# Side-chain swaps in a minibinder against a lumazine-binding protein

The target is a lumazine-binding protein from *Christiangramia*.

Target sequence: MKKIIFAAILLLNMTAFSQTEDSLNTPKKLVEDFFKAFHEQDTVKLKSFAVDGMKLQSVSTDTDGNTKITSEVFSKFIKGIASIPSEVPFKEELHEFKIEENGLLATVTTPYSFYYNGNFSHCGVNSFQLVKFDGEWKIVYLIDTRTKKDCN

Starting binder: VRERRSYFFNMLIGPMIDSMYEAADEALGDDRAEERERIRALLEAAEEEALRLNEEGRYREAIYLGPRTKERFEAIMAAQ

Folding the sequences together gives this model.
Amino acid sequence: MKKIIFAAILLLNMTAFSQTEDSLNTPKKLVEDFFKAFHEQDTVKLKSFAVDGMKLQSVSTDTDGNTKITSEVFSKFIKGIASIPSEVPFKEELHEFKIEENGLLATVTTPYSFYYNGNFSHCGVNSFQLVKFDGEWKIVYLIDTRTKKDCN
Amino acid sequence: VRERRSYFFNMLIGPMIDSMYEAADEALGDDRAEERERIRALLEAAEEEALRLNEEGRYREAIYLGPRTKERFEAIMAAQ
């Protein structure tokens, strides 16, 4: 009797783990959940989606038209997001998803528009590189473009 | 190589400053040179302060510079 009860408890736990992995474990869902946590300023969830020490980069042009890249470590990005006051709304609106998945690697490309304090700020494209670690997708690299041109 | 315009600066503050430069260039002709110079001086000072605050990790203070700078900008644009 005790052995049957223990087996049922173990099977229930394994089933719940498997269902969670199967229903929520896609490259697209990861990126959607990342931006949900971003908008909620949920630093714990944001950290959970990425490898430790993930690097972020952003591409733009300077006033002379030269391409520039800025870089940030994820911990400083998190600090910046957590610092945004609740009275200053911000939104990244994703327009579509282009997903390429090849085994343990996935790329997610999302054109976007960004709004800051209720106003249009800029647009661009996000490019996520994801790697599957022990059945779980994680962000290993994020680069975006930022422009005010051709945003419609 | 050191980059003064940080990732975070370019996400929030940079585009707002750039938009104010663009609005002044569109609205102020050559006959409004004094106002153009006041706008240039305002935005240069705001950008330098925001860069310094971001370099020090004082993101909240830098974020509030945007709305405050916009208020001063609008006051200059509305002046006689």

All structures and outcomes described here are computed, not measured, and real binding may differ.

## Step 1: E3K

E3K leaves computed binding essentially unchanged and is not kept. The swap reverses a charge in the binder's N-terminal loop, but neither version can be placed reliably on the target, so there are no contacts to compare.

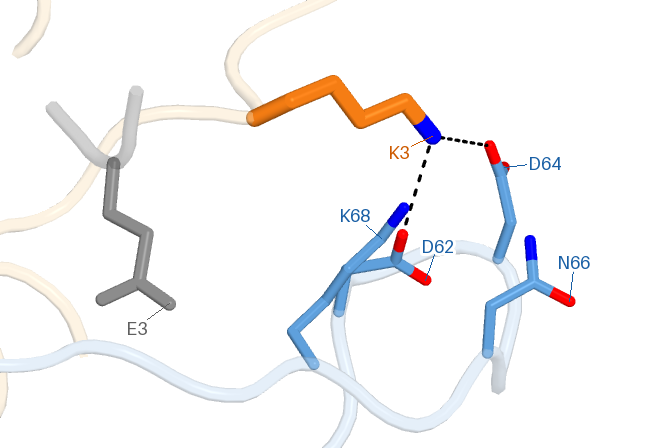
E3K, with the old binder laid onto the new pose, showing the old side chain in gray, the new one in orange and target Asp62, Asp64, Asn66 and Lys68 in blue. Throughout, dashed lines are the polar contacts of just the one model drawn; the text goes by what most predictions agree on, which may be fewer bonds.

## Step 2: M16E

With M16E, computed binding goes up, and this design becomes the baseline. The binder now takes a defined position, with Glu16 of helix 1 against target Tyr116. Glutamate may suit a partly exposed site better than methionine, though this contact alone hardly explains the change.

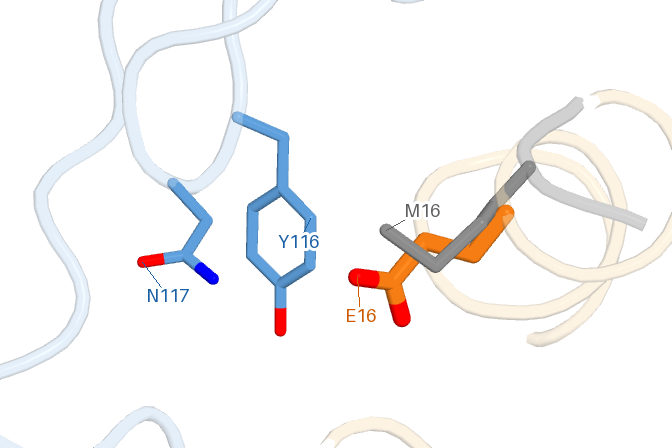
M16E with target Tyr116 and Asn117.

## Step 3: G57N

The predicted effect of G57N is negative. Binder Gly57, in the loop between helices 2 and 3, only grazes target Lys79, yet asparagine here leaves the whole binder's placement uncertain. The turn may need a backbone shape that glycine adopts most easily.

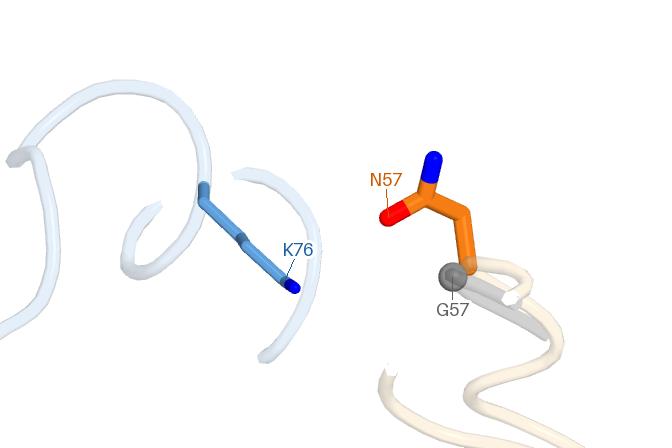
G57N with target Lys76.

## Step 4: G57L

G57L is predicted to be severely damaging. Again the light contact with target Lys79 gives way to an unreliable complex. Since polar and hydrophobic replacements both fare poorly, glycine's small size or flexibility probably matters, and the binder keeps Gly57.

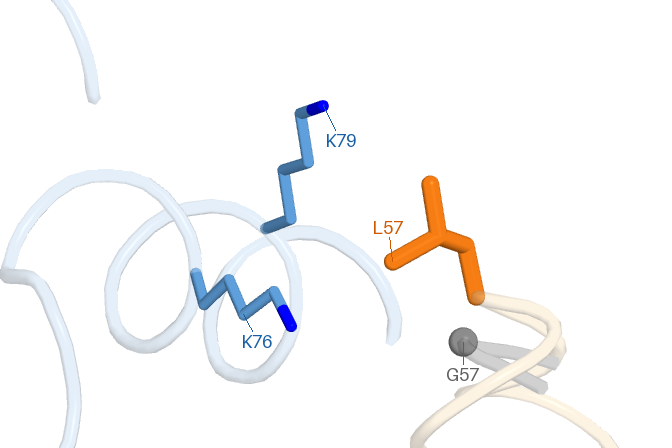
G57L with target Lys76 and Lys79.

## Step 5: Y7W+G57S+Y59V

Computed binding goes down sharply with Y7W+G57S+Y59V. In the baseline, binder Tyr7 of helix 1 lies against target Leu56, Gln57, Ser58, Glu72, Phe77 and Arg146, while binder Tyr59 of helix 3 covers target Lys79 and Gly80. The variant has no dependable placement. Losing the glycine could contribute, but the swaps cannot be separated.

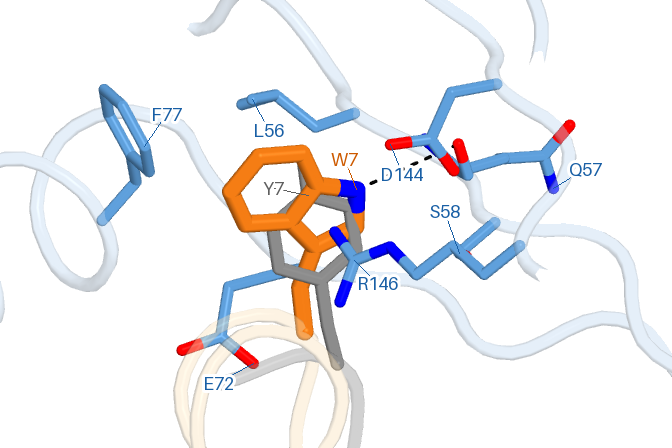
Y7W among target Leu56, Gln57, Ser58, Glu72, Phe77, Asp144 and Arg146.

## Step 6: L12I

The L12I design is predicted to bind much more tightly, and the swap joins M16E in the baseline. Both leucine and isoleucine at this helix 1 position contact target Ile84, Phe114 and Tyr116. Elsewhere, hydrogen bonds appear from binder Ser6 and the Tyr7 backbone to target Glu72, and from binder Tyr7 to target Asp144, while one between binder Tyr64 and target Glu87 disappears. Isoleucine branches closer to the backbone and may fit this hydrophobic patch in a way that seats the start of the helix better.

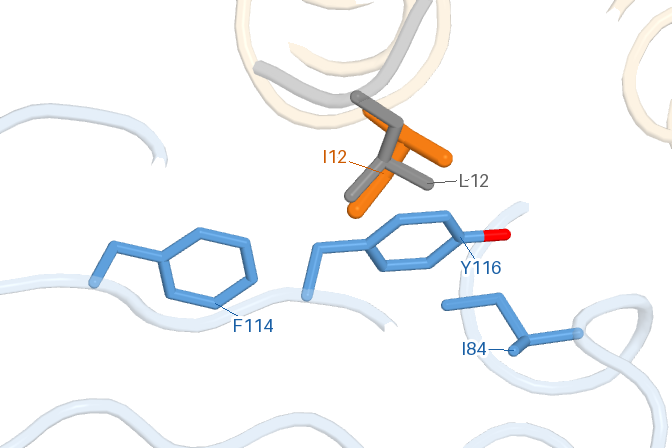
L12I with target Ile84, Phe114 and Tyr116.

## Step 7: R5S

R5S has a strongly negative predicted effect. Arg5, in the binder's N-terminal loop, only brushes target Thr70, and serine brushes Thr70 and Ser71, so local contacts explain little. Further away, binder Ile12 leaves target Ile84 and binder Glu22 loses its salt bridge to target Lys148, suggesting that helix 1 shifts.

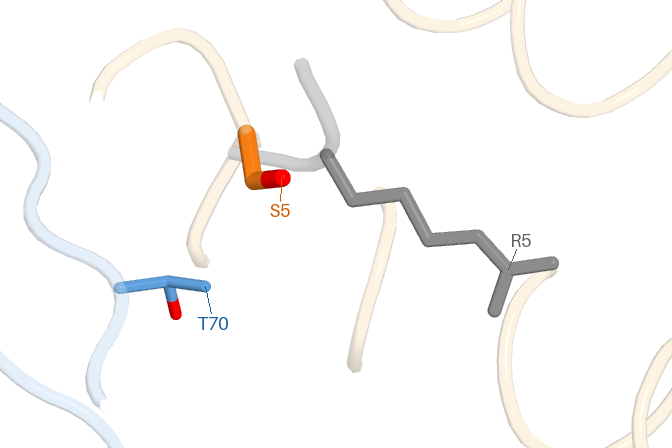
R5S with target Thr70.

## Step 8: S6E

With S6E, the design is predicted to bind far more weakly. Binder Ser6, just before helix 1, hydrogen bonds to target Glu72. Glutamate instead puts a negative charge beside that carboxylate, and the repulsion probably outweighs its new salt bridge with target Lys76.

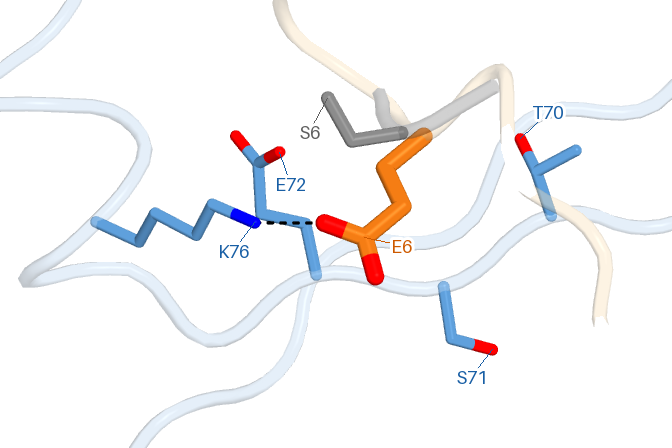
S6E with target Thr70, Ser71, Glu72 and Lys76.

## Step 9: R5Q+Y7L+R60A

R5Q+Y7L+R60A is predicted to be very damaging. Binder Gln5 grazes target Thr70 as arginine does. Binder Leu7 keeps much of tyrosine's footprint but loses packing against target Asp144 and Arg146, along with the hydrogen bond to Asp144. In helix 3, binder Arg60 hydrogen bonds to the backbone of target Ser83 and rests against Ser83 and Pro85, whereas alanine scarcely reaches Ser83. Either shortened contact could contribute to the loss.

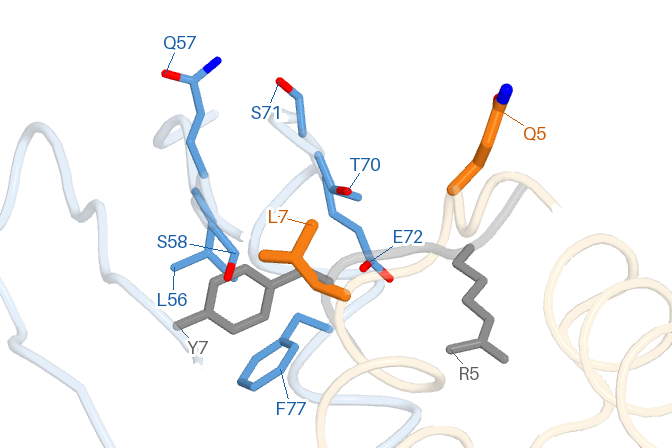
Y7L and R5Q with target Leu56, Gln57, Ser58, Thr70, Ser71, Glu72 and Phe77.

## Step 10: Y7F+F8L+Y64E

Y7F+F8L+Y64E sends computed binding steeply down. Binder Phe7 lacks the hydroxyl needed to bond to target Asp144. Its helix 1 neighbour Phe8 lies against target Phe77, Gly80, Ile81 and Ile84 in the baseline, and leucine retains only Gly80. In helix 3, binder Tyr64 leans on target Pro85, while glutamate finds no lasting partner. Reduced hydrophobic contact is a plausible cause, although this step cannot apportion it.

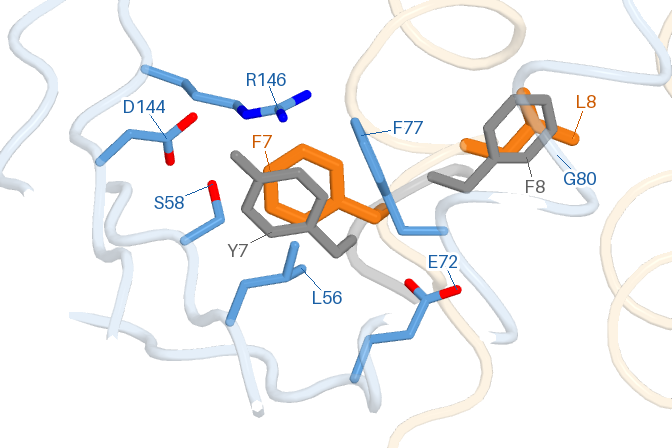
Y7F and F8L with target Leu56, Ser58, Glu72, Phe77, Gly80, Asp144 and Arg146.

## Step 11: F8V+M11Y+Y59T

The predicted effect of F8V+M11Y+Y59T is strongly negative. The binder no longer docks reliably. In the baseline, its Met11 on helix 1 sits among target Phe38, Phe77, Phe114 and Arg146. A rigid tyrosine might crowd that pocket, while valine and threonine remove the contacting rings of binder Phe8 and Tyr59. Any of these changes could be responsible.

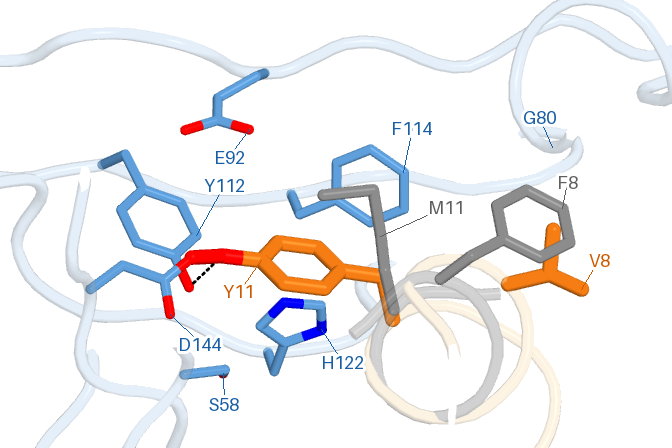
M11Y and F8V with target Ser58, Gly80, Glu92, Tyr112, Phe114, His122 and Asp144.

## Step 12: R2N+S6G+P15D

The R2N+S6G+P15D variant is predicted to bind more weakly. In the binder's N-terminal loop, Asn2 loses arginine's faint contact with target Asp62, and Gly6 loses serine's hydrogen bond to target Glu72. On helix 1, Asp15 replaces a loosely contacting proline, forming a hydrogen bond with target His122 and a salt bridge with target Arg146. However, binder Tyr7 and Asn10 lose their backbone hydrogen bonds to that arginine, so the new bridge may come at the expense of existing contacts.

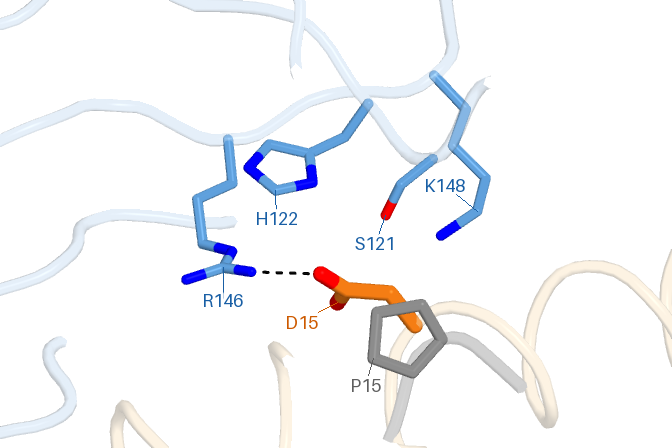
P15D with target Ser121, His122, Arg146 and Lys148.

## Step 13: N10H

Computed binding goes down a long way with N10H. Binder Asn10, on helix 1, hydrogen bonds to target Thr70. Histidine gives up that bond and lies against target Arg146, keeping the backbone hydrogen bond to it, while binder Tyr7 loses its packing there. The larger ring may disturb how the helix fits around the arginine.

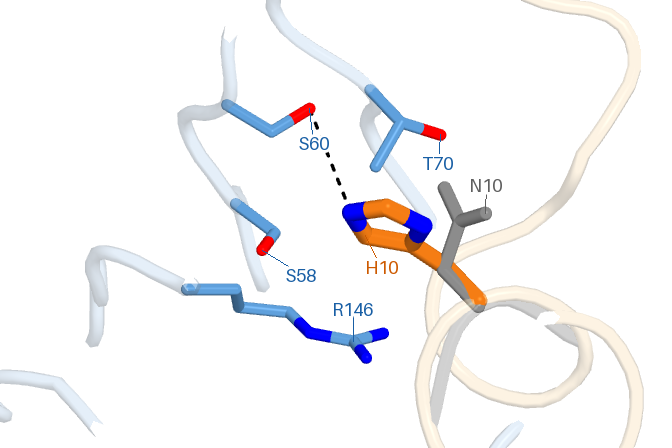
N10H with target Ser58, Ser60, Thr70 and Arg146.

## Step 14: R60M

R60M is predicted to be damaging. Methionine still touches target Ser83, but cannot donate a hydrogen bond to its backbone and no longer contacts target Pro85. A long side chain with a donor at its tip seems to suit this end of the target helix, where backbone carbonyls are typically exposed.

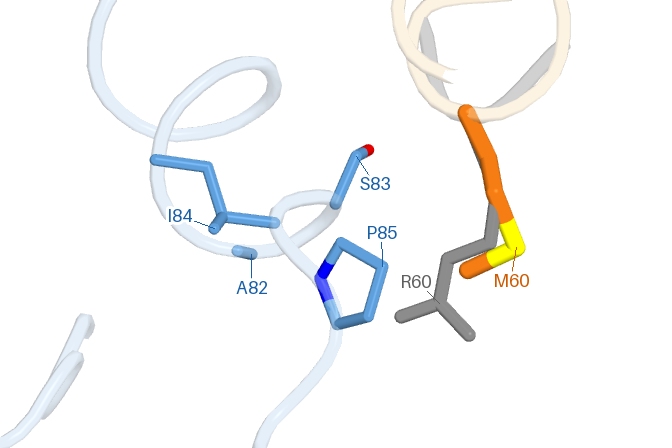
R60M with target Ala82, Ser83, Ile84 and Pro85.

## Step 15: Y7F

Y7F alone is predicted to be tolerated, with no clear gain, so the baseline keeps tyrosine. Phenylalanine lies against the same target residues but lacks the hydrogen bond to Asp144 and the backbone hydrogen bond to Glu72. The ring therefore appears to matter more than those bonds, and Y7F is unlikely to drive the loss in step 10 by itself.

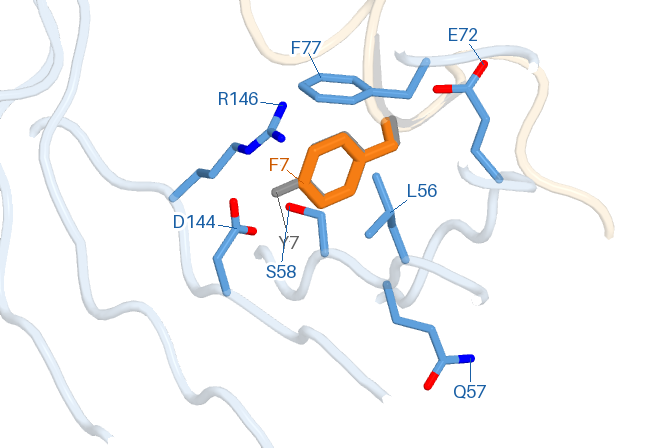
Y7F among target Leu56, Gln57, Ser58, Glu72, Phe77, Asp144 and Arg146.

## Step 16: Y59L

Y59L drives computed binding down sharply. Leucine keeps tyrosine's contact with target Lys79 but not Gly80, and binder Phe8 loses contact with target Phe77 and Ile81. The tyrosine ring may help hold Phe8 in place against the target helix.

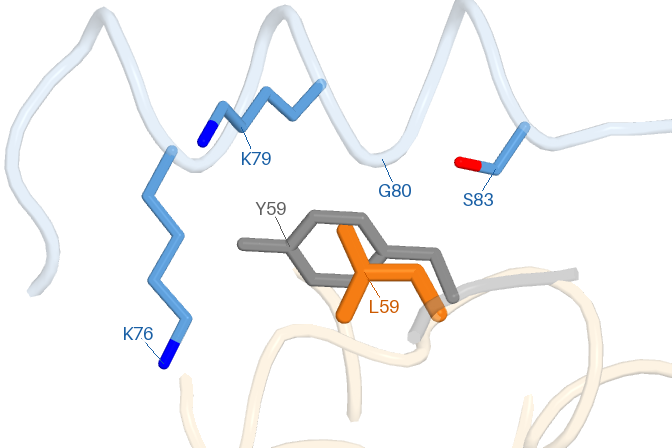
Y59L with target Lys76, Lys79, Gly80 and Ser83.

## Step 17: F8L

On its own, F8L has a large negative predicted effect. Leucine reaches only target Gly80, losing Phe77, Ile81 and Ile84 as well as the backbone hydrogen bond to Glu72. Binder Ser6 and Tyr7 also lose contacts. Leucine appears too small for this site, which could account for much of the outcome in step 10.

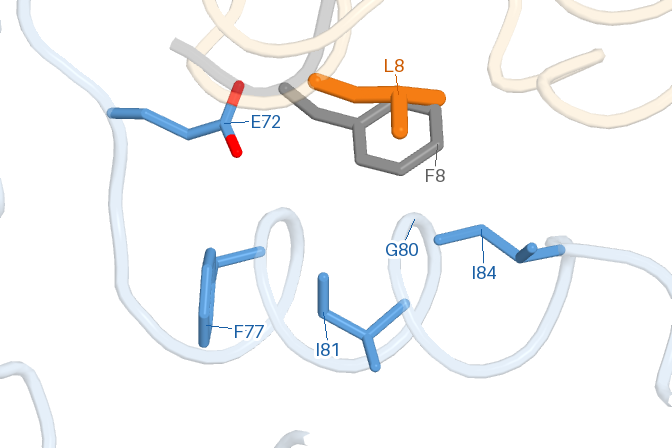
F8L with target Glu72, Phe77, Gly80, Ile81 and Ile84.

## Step 18: F8I

The F8I design is predicted to bind much more weakly. Isoleucine touches target Gly80 and Ile81 but misses Phe77 and Ile84, and binder Met11 also parts from target Phe77. Hydrophobicity alone seems insufficient without the reach and flat face of phenylalanine.

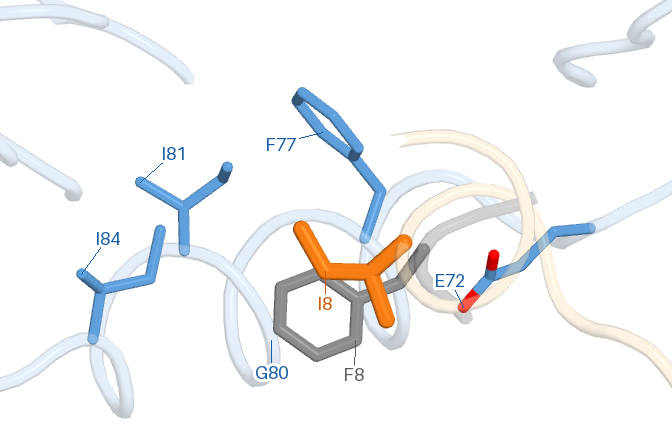
F8I with target Glu72, Phe77, Gly80, Ile81 and Ile84.

## Step 19: N10D+P15Q+N54Y

N10D+P15Q+N54Y is predicted to be advantageous, and all three swaps enter the baseline. Binder Asp10 trades asparagine's hydrogen bonds for a salt bridge to target Arg146, adding complementary charge without histidine's bulk. Binder Gln15 rests against target His122 and hydrogen bonds to target Lys148 through both side chain and backbone, where proline makes only glancing contact. On helix 2, Asn54 has no consistent partner, but the longer Tyr54 hydrogen bonds to target Glu72 and lies against target Lys76.

Some contacts are lost, including the salt bridge from binder Glu22 to target Lys148 and the contact of binder Tyr59 with target Gly80. No swap is tested alone, so the gain belongs to the set.

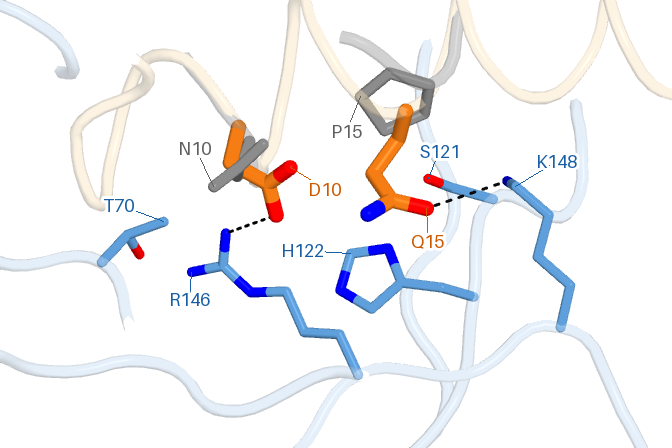
P15Q and N10D with target Thr70, Ser121, His122, Arg146 and Lys148.

## The resulting design: N10D+L12I+P15Q+M16E+N54Y

The best design overall combines the swaps of steps 2, 6 and 19. It has a confidently modelled interface and is predicted to bind far more tightly than the starting binder.

Final binder: VRERRSYFFDMIIGQEIDSMYEAADEALGDDRAEERERIRALLEAAEEEALRLYEEGRYREAIYLGPRTKERFEAIMAAQ

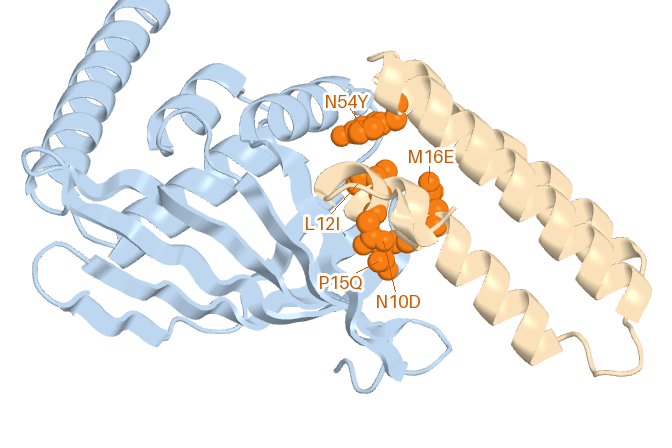
The whole final complex, with the target in pale blue, the binder in pale orange and the side chains that differ from the start as orange spheres.

## What this target wants from a binder

The predictions favor a hydrophobic face on binder helix 1. It needs an aromatic ring at position 7, tyrosine or phenylalanine, across target Leu56 to Ser58 and Phe77. Position 8 prefers phenylalanine against target Phe77, Ile81 and Ile84, and position 12 prefers isoleucine to leucine beside target Phe114 and Tyr116. Binder Met11 sits among the target's phenylalanines, though it is never varied alone.

Around this core, the predictions favor binder Ser6 bonding to target Glu72, binder Glu16 beside target Tyr116, and binder Tyr59 and Arg60 along the target helix. Binder Asp10, Gln15 and Tyr54 are favored as a group, supplying polar partners for target Arg146, Lys148 and Glu72, respectively.

The changes to avoid in the binder are aliphatic replacements for Phe8 or Tyr59, a negative charge at position 6, histidine at position 10 and removal of the hydrogen bond donor at position 60. Its loop residues Arg5 and Gly57 are also best retained: they hardly touch the target, yet replacing either lowers computed binding.